# Binder changes on a bacterial acyl-CoA thioesterase: a stepwise report

## Starting design

The target was a bacterial acyl-CoA thioesterase, an enzyme that splits acyl-CoA into a free acid and coenzyme A. The binder was a nanobody. Every structure and outcome here was computed by a model, and none has been tested by experiment. Numbers run sequentially along each chain and follow no antibody numbering scheme.

Target sequence: MSSKLIHPLRVRYAECDPQGVVFNSRYLEYFDVALTELWREALGSYEDVMEELEVDLLVAEAGVRYRSPLRFDEEFEIHAVVSRLGTTSTTIAIAIMRGDEQVAEGELRHVFVHRGTAAKTAIPERVRTALSAYGEESPQPIR

Starting binder sequence: DVQLVESGGGLVQPGGSLRLSCAASESIPDWIAMAWYRQGPGEQRELVAVIQIGGRTYYADSVKGRFTISRDNAKNMVYLLMSNLRPEDTAVYYCNRLFEEPWGQGTQVTVSS

Predicted structure:
């Protein structure tokens, strides 16, 4: 059984150009919300878990495709799943939904590093287990 | 194949500054994270700084507050501004996409009195 993050938001004026259309650059902020809220559901406080496990996440690669604009005061939902769990990396697939319409989509690929040294490190087992519940695919084999 | 060429290294006194440059043979998409690494004598290569999508930066603790990574996508360039250099910063410095291969020749930085 797989979970999916569903997180509701409303477009705020500060996110929009003078015509009331959300700036494309703001979608990265929505993707950051997706990450932190998915972690909160799966593991608890993002920052607390990262500190406890002495890891950080680096965004190695991201992708965004815009299909329709969001406008001031519209309600929308961020939908997110874990589309891939590797040995040291994860991919989160994100859809921005206005009702039944997918208005944008994206992916974030993160790499785990040891906090402080920045050495690439395996996904901690506690994190792997929790994120696998949000997966579309089976977890990657351990080396 | 994108080629990456590092330059700007040299001999500098402790407390000095250098700016390293990384020239890419073609445009690197801004959604691909770029990084600087270094390898000191007899040491393993270590990550020093990362610039991610949206300009968000990350630094290893050993250089935090002293080094600044930046990129200029219009010029296909990545930079590392190094300040307050110490002898332990002596290394060959490499740029690359985050955690990718292959490696270029790098540029030597030597911090010595």
């Amino acid at each position: 059984m797989s979970s999916k993050l569903i997180h509701p938001l409303r477009v705020r004026y500060a996110e929009c150009d003078p015509q009331g259309v959300v700036f494309n650059s703001r979608y990265l902020e929505y993707f950051d919300v997706a990450l932190t809220e998915l972690w909160r559901e799966a593991l608890g406080s993002y920052e607390d878990v990262m500190e406890e496990l002495e890891v950080d996440l680096l965004v190695a690669e991201a992708g965004v495709r815009y299909r329709s604009p969001l406008r001031f005061d519209e309600e929308f939902e961020i939908h997110a799943v874990v589309s891939r769990l590797g040995t040291t990396s994860t991919t989160i697939a994100i859809a921005i939904m206005r009702g039944d319409e997918q208005v944008a989509e994206g992916e974030l690929r993160h790499v785990f590093v040891h906090r402080g040294t920045a050495a690439k490190t395996a996904i901690p087992e506690r994190v792997r287990t929790a994120l696998s519940a949000y997966g579309e695919e089976s977890p990657q084999p351990i080396r | 194949d994108v080629q990456l060429v590092e330059s700007g290294g040299g001999l500098v006194q402790p407390g000095g500054s250098l700016r390293l440059s990384c020239a890419a043979s073609e445009s690197i998409p801004d959604w691909i994270a770029m990084a600087w690494y270094r390898q000191g004598p007899g040491e393993q290569r270590e990550l020093v700084a990362v610039i991610q999508i949206g300009g968000r930066t990350y630094y290893a603790d050993s250089v935090k507050g002293r080094f600044t990574i930046s990129r200029d996508n219009a010029k296909n360039m990545v930079y590392l501004l190094m300040s307050n250099l110490r002898p332990e910063d002596t290394a060959v410095y490499y740029c690359n996409r985050l955690f990718e291969e292959p490696w270029g020749q790098g540029t030597q930085v030597t911090v010595s009195s």

In the predicted complex, CDR1 of the binder lay along a target strand, with backbone hydrogen bonds from W31 to target A62 and from A33 to target A60. In CDR2, I53 packed on target L28 and A62, Q52 and Y58 covered L58, and R56 formed a salt bridge with D32. In CDR3, L98 and F99 met hydrophobic target residues, while E100 paired with R109. Framework residue D61 bonded to target G116 through its backbone.

This design was the first parent sequence. Each step below changed the parent sequence of the moment.

## 1. I53A, Y58T, L98V, F99Y

With these four swaps, the binder was far less likely to bind, by the model, and the parent sequence stayed. I53 had packed on target L28 and A62; A53 held neither. Y58 had hydrogen-bonded to D56 and packed on D56, L58, V113 and A118, whereas T58 touched only T117 and A118. V98 kept its contacts with L58 and A60, and Y99 gained hydrogen bonds to the backbone of A118 and K120. The whole pose shifted. Lost side-chain bulk in CDR2 may have contributed, though the swaps were not separated.

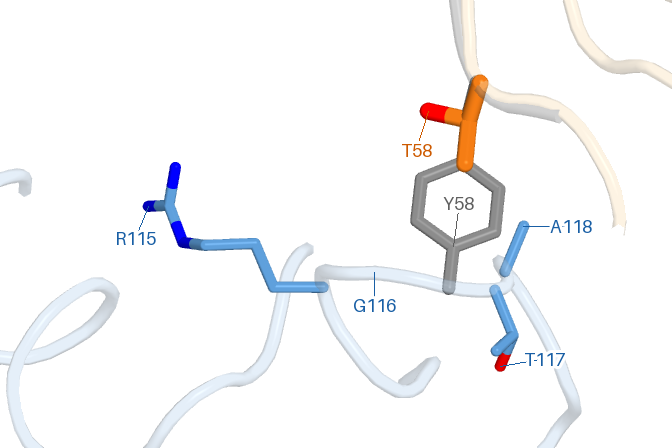
Y58T in close-up near target R115, G116, T117 and A118, with the old side chain gray, the new one orange and the target blue, the old binder being laid onto the new pose. Only one of the repeated predictions is pictured each time, with dashes for its possible hydrogen bonds; only those that persist from model to model count as bonds in the text.

## 2. I32P

This single CDR1 swap left the binder far less likely to bind, by the model, so the parent sequence was kept. I32 had packed on target E61, between two binder residues that hydrogen-bonded to the target strand through their backbones. No reliable placement was predicted for P32. Proline is rigid and has no backbone N-H, which probably suits this strand-like stretch poorly.

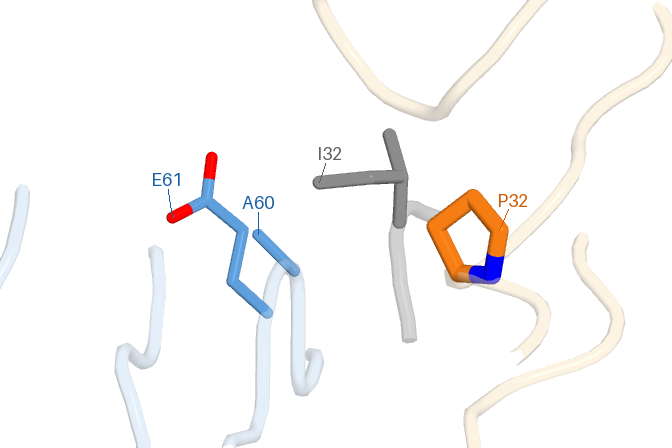
Close-up of I32P with target residues A60 and E61.

## 3. W31F, V50L, G54S, F99L

By the model, the binder carrying this set was far less likely to bind than the parent sequence, which remained in place. W31 had met target A62, and F99 had packed on V111, V113 and K120. V50 and G54 had made only marginal contact, with L58 and L28 respectively. The new complex was not predicted with confidence, so no new contacts can be read. Three of the four swaps exchanged one hydrophobic residue for another, and the old contacts do not explain so large a drop.

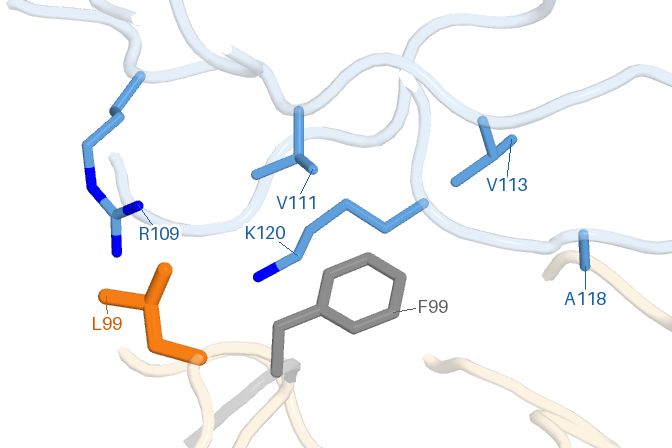
Close-up of F99L with target residues R109, V111, V113, A118 and K120, the variant being laid onto the earlier design's pose.

## 4. G54D, Y58F, L98F, F99W

Far less likely to bind, by the model, was again the verdict, and the parent sequence did not change. Y58 had combined a hydrogen bond to target D56 with packing on L58, V113 and A118. Phenylalanine keeps the ring but lacks the hydroxyl, so that bond could not form, a plausible part of the loss. L98 had packed on L58 and A60, and F99 on V111, V113 and K120. The variant's pose was too uncertain to show which swap mattered.

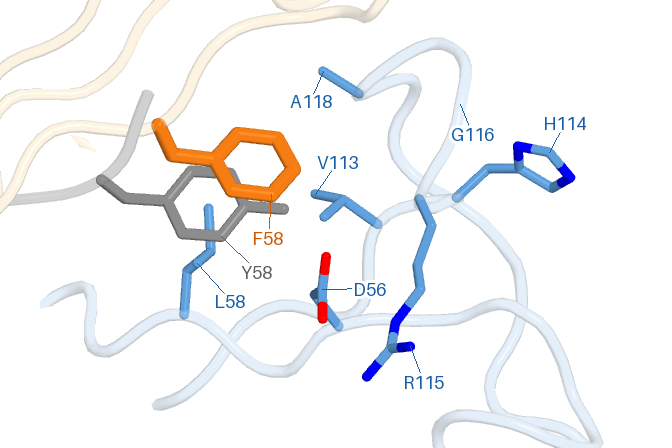
Close-up of Y58F with target residues D56, L58, V113, H114, R115, G116 and A118.

## 5. W31F, Q52S

This pair made the binder far less likely to bind, by the model, and the parent sequence stood. Q52 had packed on target L58 and V59, and its side chain had hydrogen-bonded to the backbone of V59. Serine is also polar but shorter, and may not have reached. W31 had packed on A62. With no dependable pose for the variant, the two effects cannot be told apart.

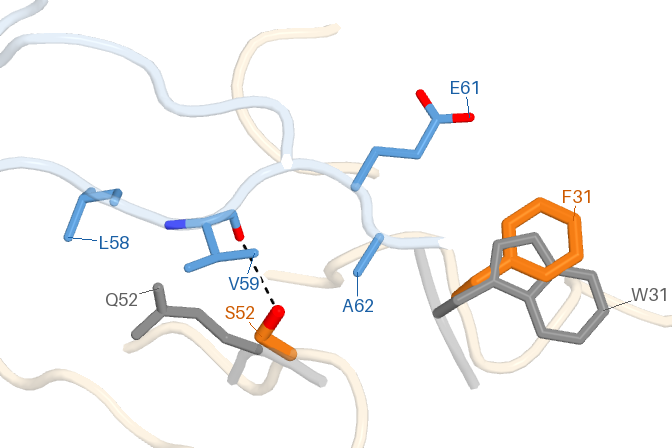
Close-up of W31F and Q52S with target residues L58, V59, E61 and A62.

## 6. Y58D, F99V

The model rated the binder with both swaps far less likely to bind, and the parent sequence was retained. D58 put a negative charge where Y58 had hydrogen-bonded to target D56, itself negative, so repulsion is a likely factor. V99 offered less surface than F99 had given V111, V113 and K120. The predicted placement was unreliable, and the swaps were not tested separately here.

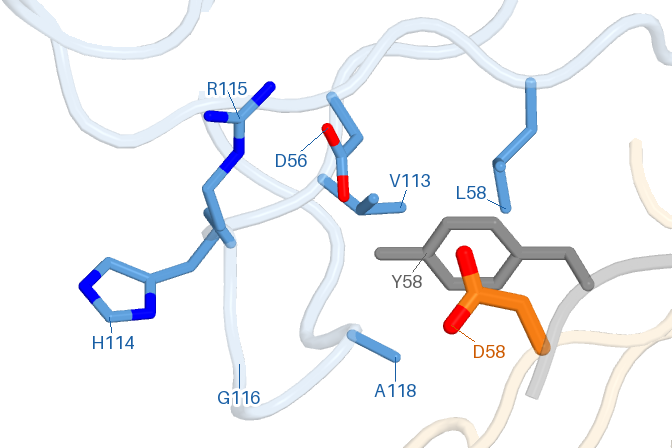
Close-up of Y58D with target residues D56, L58, V113, H114, R115, G116 and A118.

## 7. W31V, R56H, Y58N, F99Y

Together these swaps left the binder far less likely to bind, by the model; the parent sequence carried on. R56 had formed a salt bridge with target D32, and Y58 had both packed and hydrogen-bonded around D56. Asparagine is polar but has no aromatic ring, so it probably covered L58, V113 and A118 less well. The model gave no trustworthy pose, and four simultaneous swaps leave the blame shared.

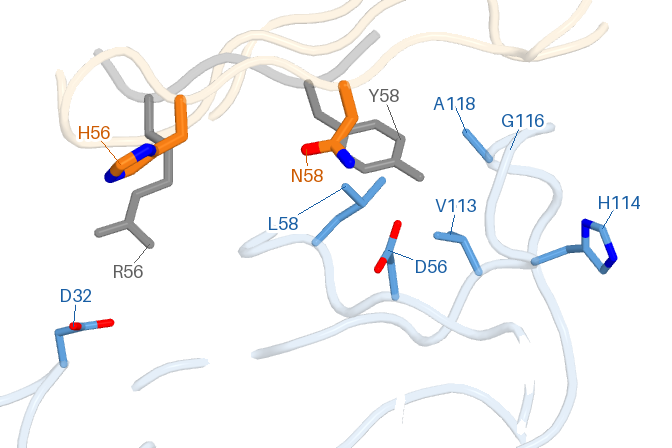
Close-up of Y58N and R56H with target residues D32, D56, L58, V113, H114, G116 and A118.

## 8. I53Y, Y58G

Here too the binder became far less likely to bind, by the model, and the parent sequence was unchanged. This pose was readable. Y53 kept packing on target L28 and A62, added V59, and hydrogen-bonded to D32. G58, with no side chain, lost every steady contact Y58 had made, and the salt bridge from R56 to D32 disappeared. The emptied position 58 probably outweighed the gains at 53.

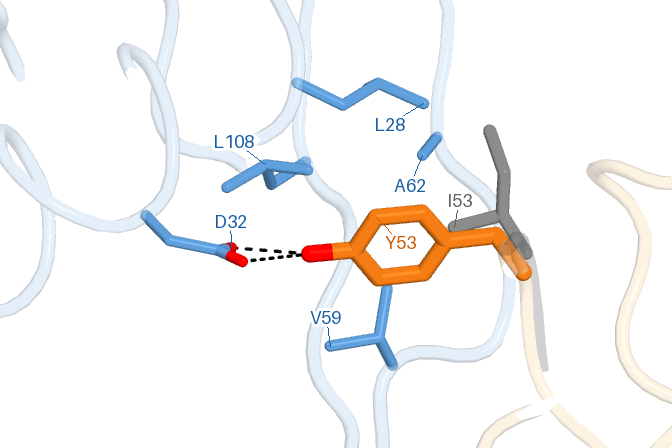
Close-up of I53Y with target residues L28, D32, V59, A62 and L108.

## 9. Q52V

Alone, this CDR2 swap made the binder far less likely to bind, by the model, so the parent sequence remained. Q52 had packed on target L58 and V59 and hydrogen-bonded through its side chain to the backbone of V59. Valine is hydrophobic and cannot make that bond, which probably left a polar backbone group unsatisfied. V52 itself had no confidently predicted contacts.

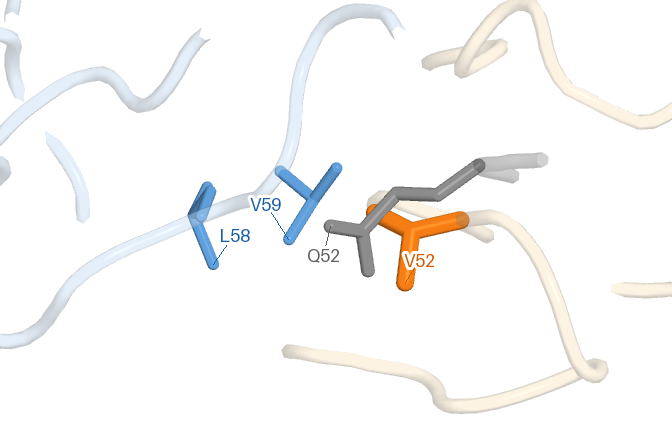
Close-up of Q52V with target residues L58 and V59.

## 10. W31M, I53Y

With this pair the binder was more likely to bind, by the model, and it became the new parent sequence. M31 kept the backbone hydrogen bond to target A62 and packed on L28, A62 and V64, where W31 had packed on A62 alone. Y53 held L28 and A62, added V59, and hydrogen-bonded to D32. Wider hydrophobic contact plus one polar bond may explain the gain, which belongs to the pair.

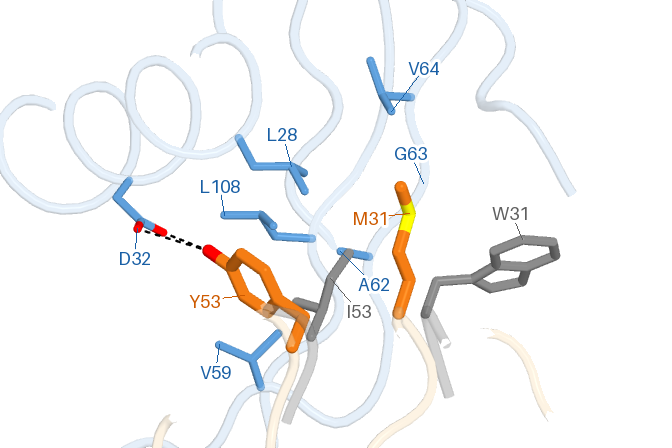
Close-up of W31M and I53Y with target residues L28, D32, V59, A62, G63, V64 and L108.

## 11. I32L, Y53F, R56S, F99N

This set was far less likely to bind, by the model, than the parent sequence, which was kept. L32 still packed on target E61, and F53 still packed on L28, V59 and A62 but lost the hydrogen bond to D32. S56 lost the salt bridge to D32. N99 only grazed R109, where F99 had packed on V111, V113 and K120. Several interactions vanished together, which probably mattered more than any one that can be named.

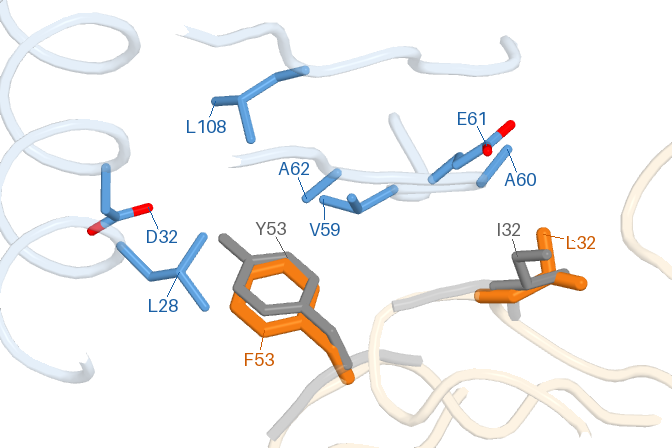
Close-up of Y53F and I32L with target residues L28, D32, V59, A60, E61, A62 and L108.

## 12. G54L

This lone swap made the binder more likely to bind, by the model, and it was carried forward as the parent sequence. G54 had no steady contact, whereas L54 packed on target L28. Adding a hydrophobic side chain beside a hydrophobic helix residue is the likely source of the gain.

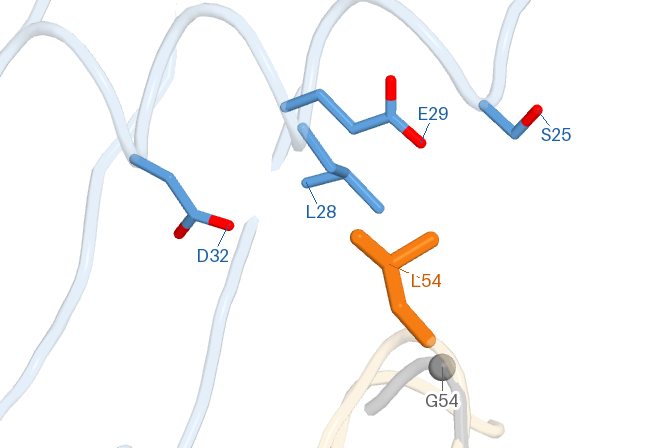
Close-up of G54L with target residues S25, L28, E29 and D32.

## 13. D30S, M31T, Y53M, F99Y

The binder with these four swaps was more likely to bind, by the model, and replaced the parent sequence. T31 kept the backbone bond to target A62 and added a side-chain hydrogen bond to the backbone there, while giving up G63 and V64. M53 packed on L28, V59 and L108 but lost the bond to D32. Y99 exchanged packing on V111 and V113 for hydrogen bonds to the backbone of A118 and K120. Residue 30 touched nothing before or after. New polar bonds to the target backbone may have helped, but the credit is shared.

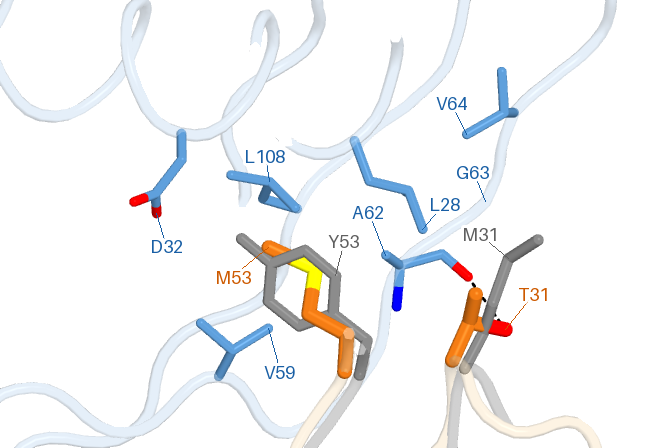
Close-up of Y53M and M31T with target residues L28, D32, V59, A62, G63, V64 and L108.

## 14. R56N, L98V

This pair was about as likely to bind, by the model, as the parent sequence, which therefore stayed. N56 lost the salt bridge to target D32. V98 kept A60 and V111 but let go of L58, which V50 now touched instead. The similar hydrophobic character of valine and leucine may have limited the cost at 98, but why losing the salt bridge did not show is unclear.

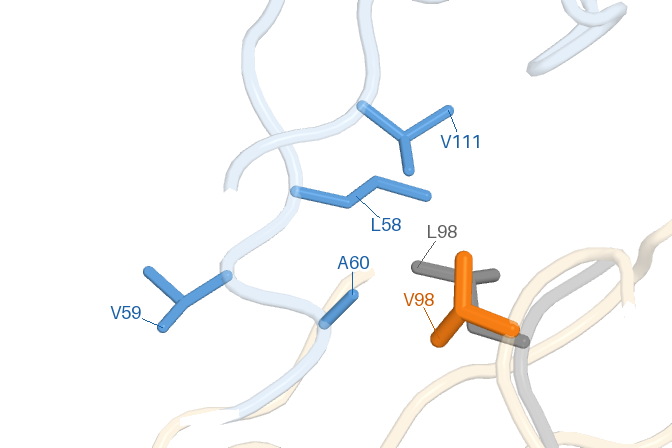
Close-up of L98V with target residues L58, V59, A60 and V111.

## 15. Q52R, L54V, R56I, L98I

These swaps made the binder far less likely to bind, by the model, and the parent sequence held. R52 gained a salt bridge with target D56 but lost the hydrogen bond to the V59 backbone. V54 no longer reached L28, and I56 could not pair with D32. I98 kept all its contacts. The pose shifted, and T31 lost its bonds to A62. The new charge pair evidently did not make up for the combined losses.

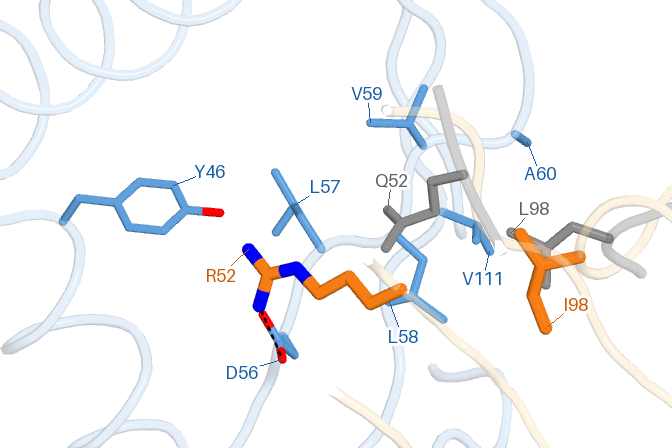
Close-up of L98I and Q52R with target residues Y46, D56, L57, L58, V59, A60 and V111.

## Final design

The best design was the parent sequence set in step 13. It differs from the start by D30S, W31T, I53M, G54L and F99Y, and was far more likely to bind than the starting design, by the model, with a confidently predicted interface.

Final binder sequence: DVQLVESGGGLVQPGGSLRLSCAASESIPSTIAMAWYRQGPGEQRELVAVIQMLGRTYYADSVKGRFTISRDNAKNMVYLLMSNLRPEDTAVYYCNRLYEEPWGQGTQVTVSS

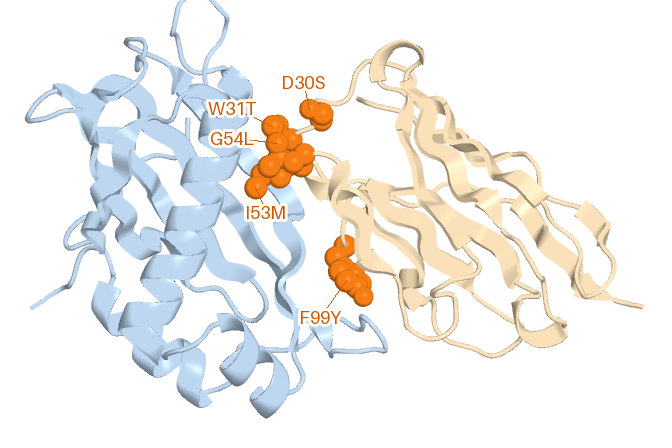
The whole final complex, with the target pale blue, the binder pale orange and the side chains that differ from the start shown as orange spheres.

## What this target wants from a binder

The predictions favor a CDR1 that runs along target A60 to A62 with its backbone free to hydrogen-bond. Proline at 32 is to be avoided. At 31, methionine and then threonine appeared in improved sets, while phenylalanine and valine appeared only in failing ones.

In CDR2, position 52 calls for glutamine: valine alone was strongly unfavorable, and serine and arginine did no better in groups. Position 54 favors leucine against target L28, the clearest single gain. Position 53 suits a large side chain that packs on L28 and V59, with tyrosine and methionine both found in improved sets. Tyrosine at 58 looks best left alone, since all five replacements sat in failing sets, though none was tested by itself. Arginine at 56 pairs with D32, yet asparagine was tolerated alongside L98V, so the salt bridge may be useful rather than essential.

In CDR3, position 98 wants a medium-sized hydrophobic residue: leucine served well, and valine was tolerated. Position 99 favors phenylalanine or tyrosine, although tyrosine also appeared in failing sets. E100, facing R109, and D61, bonded to G116, were never changed, so their importance remains an inference from the predicted contacts.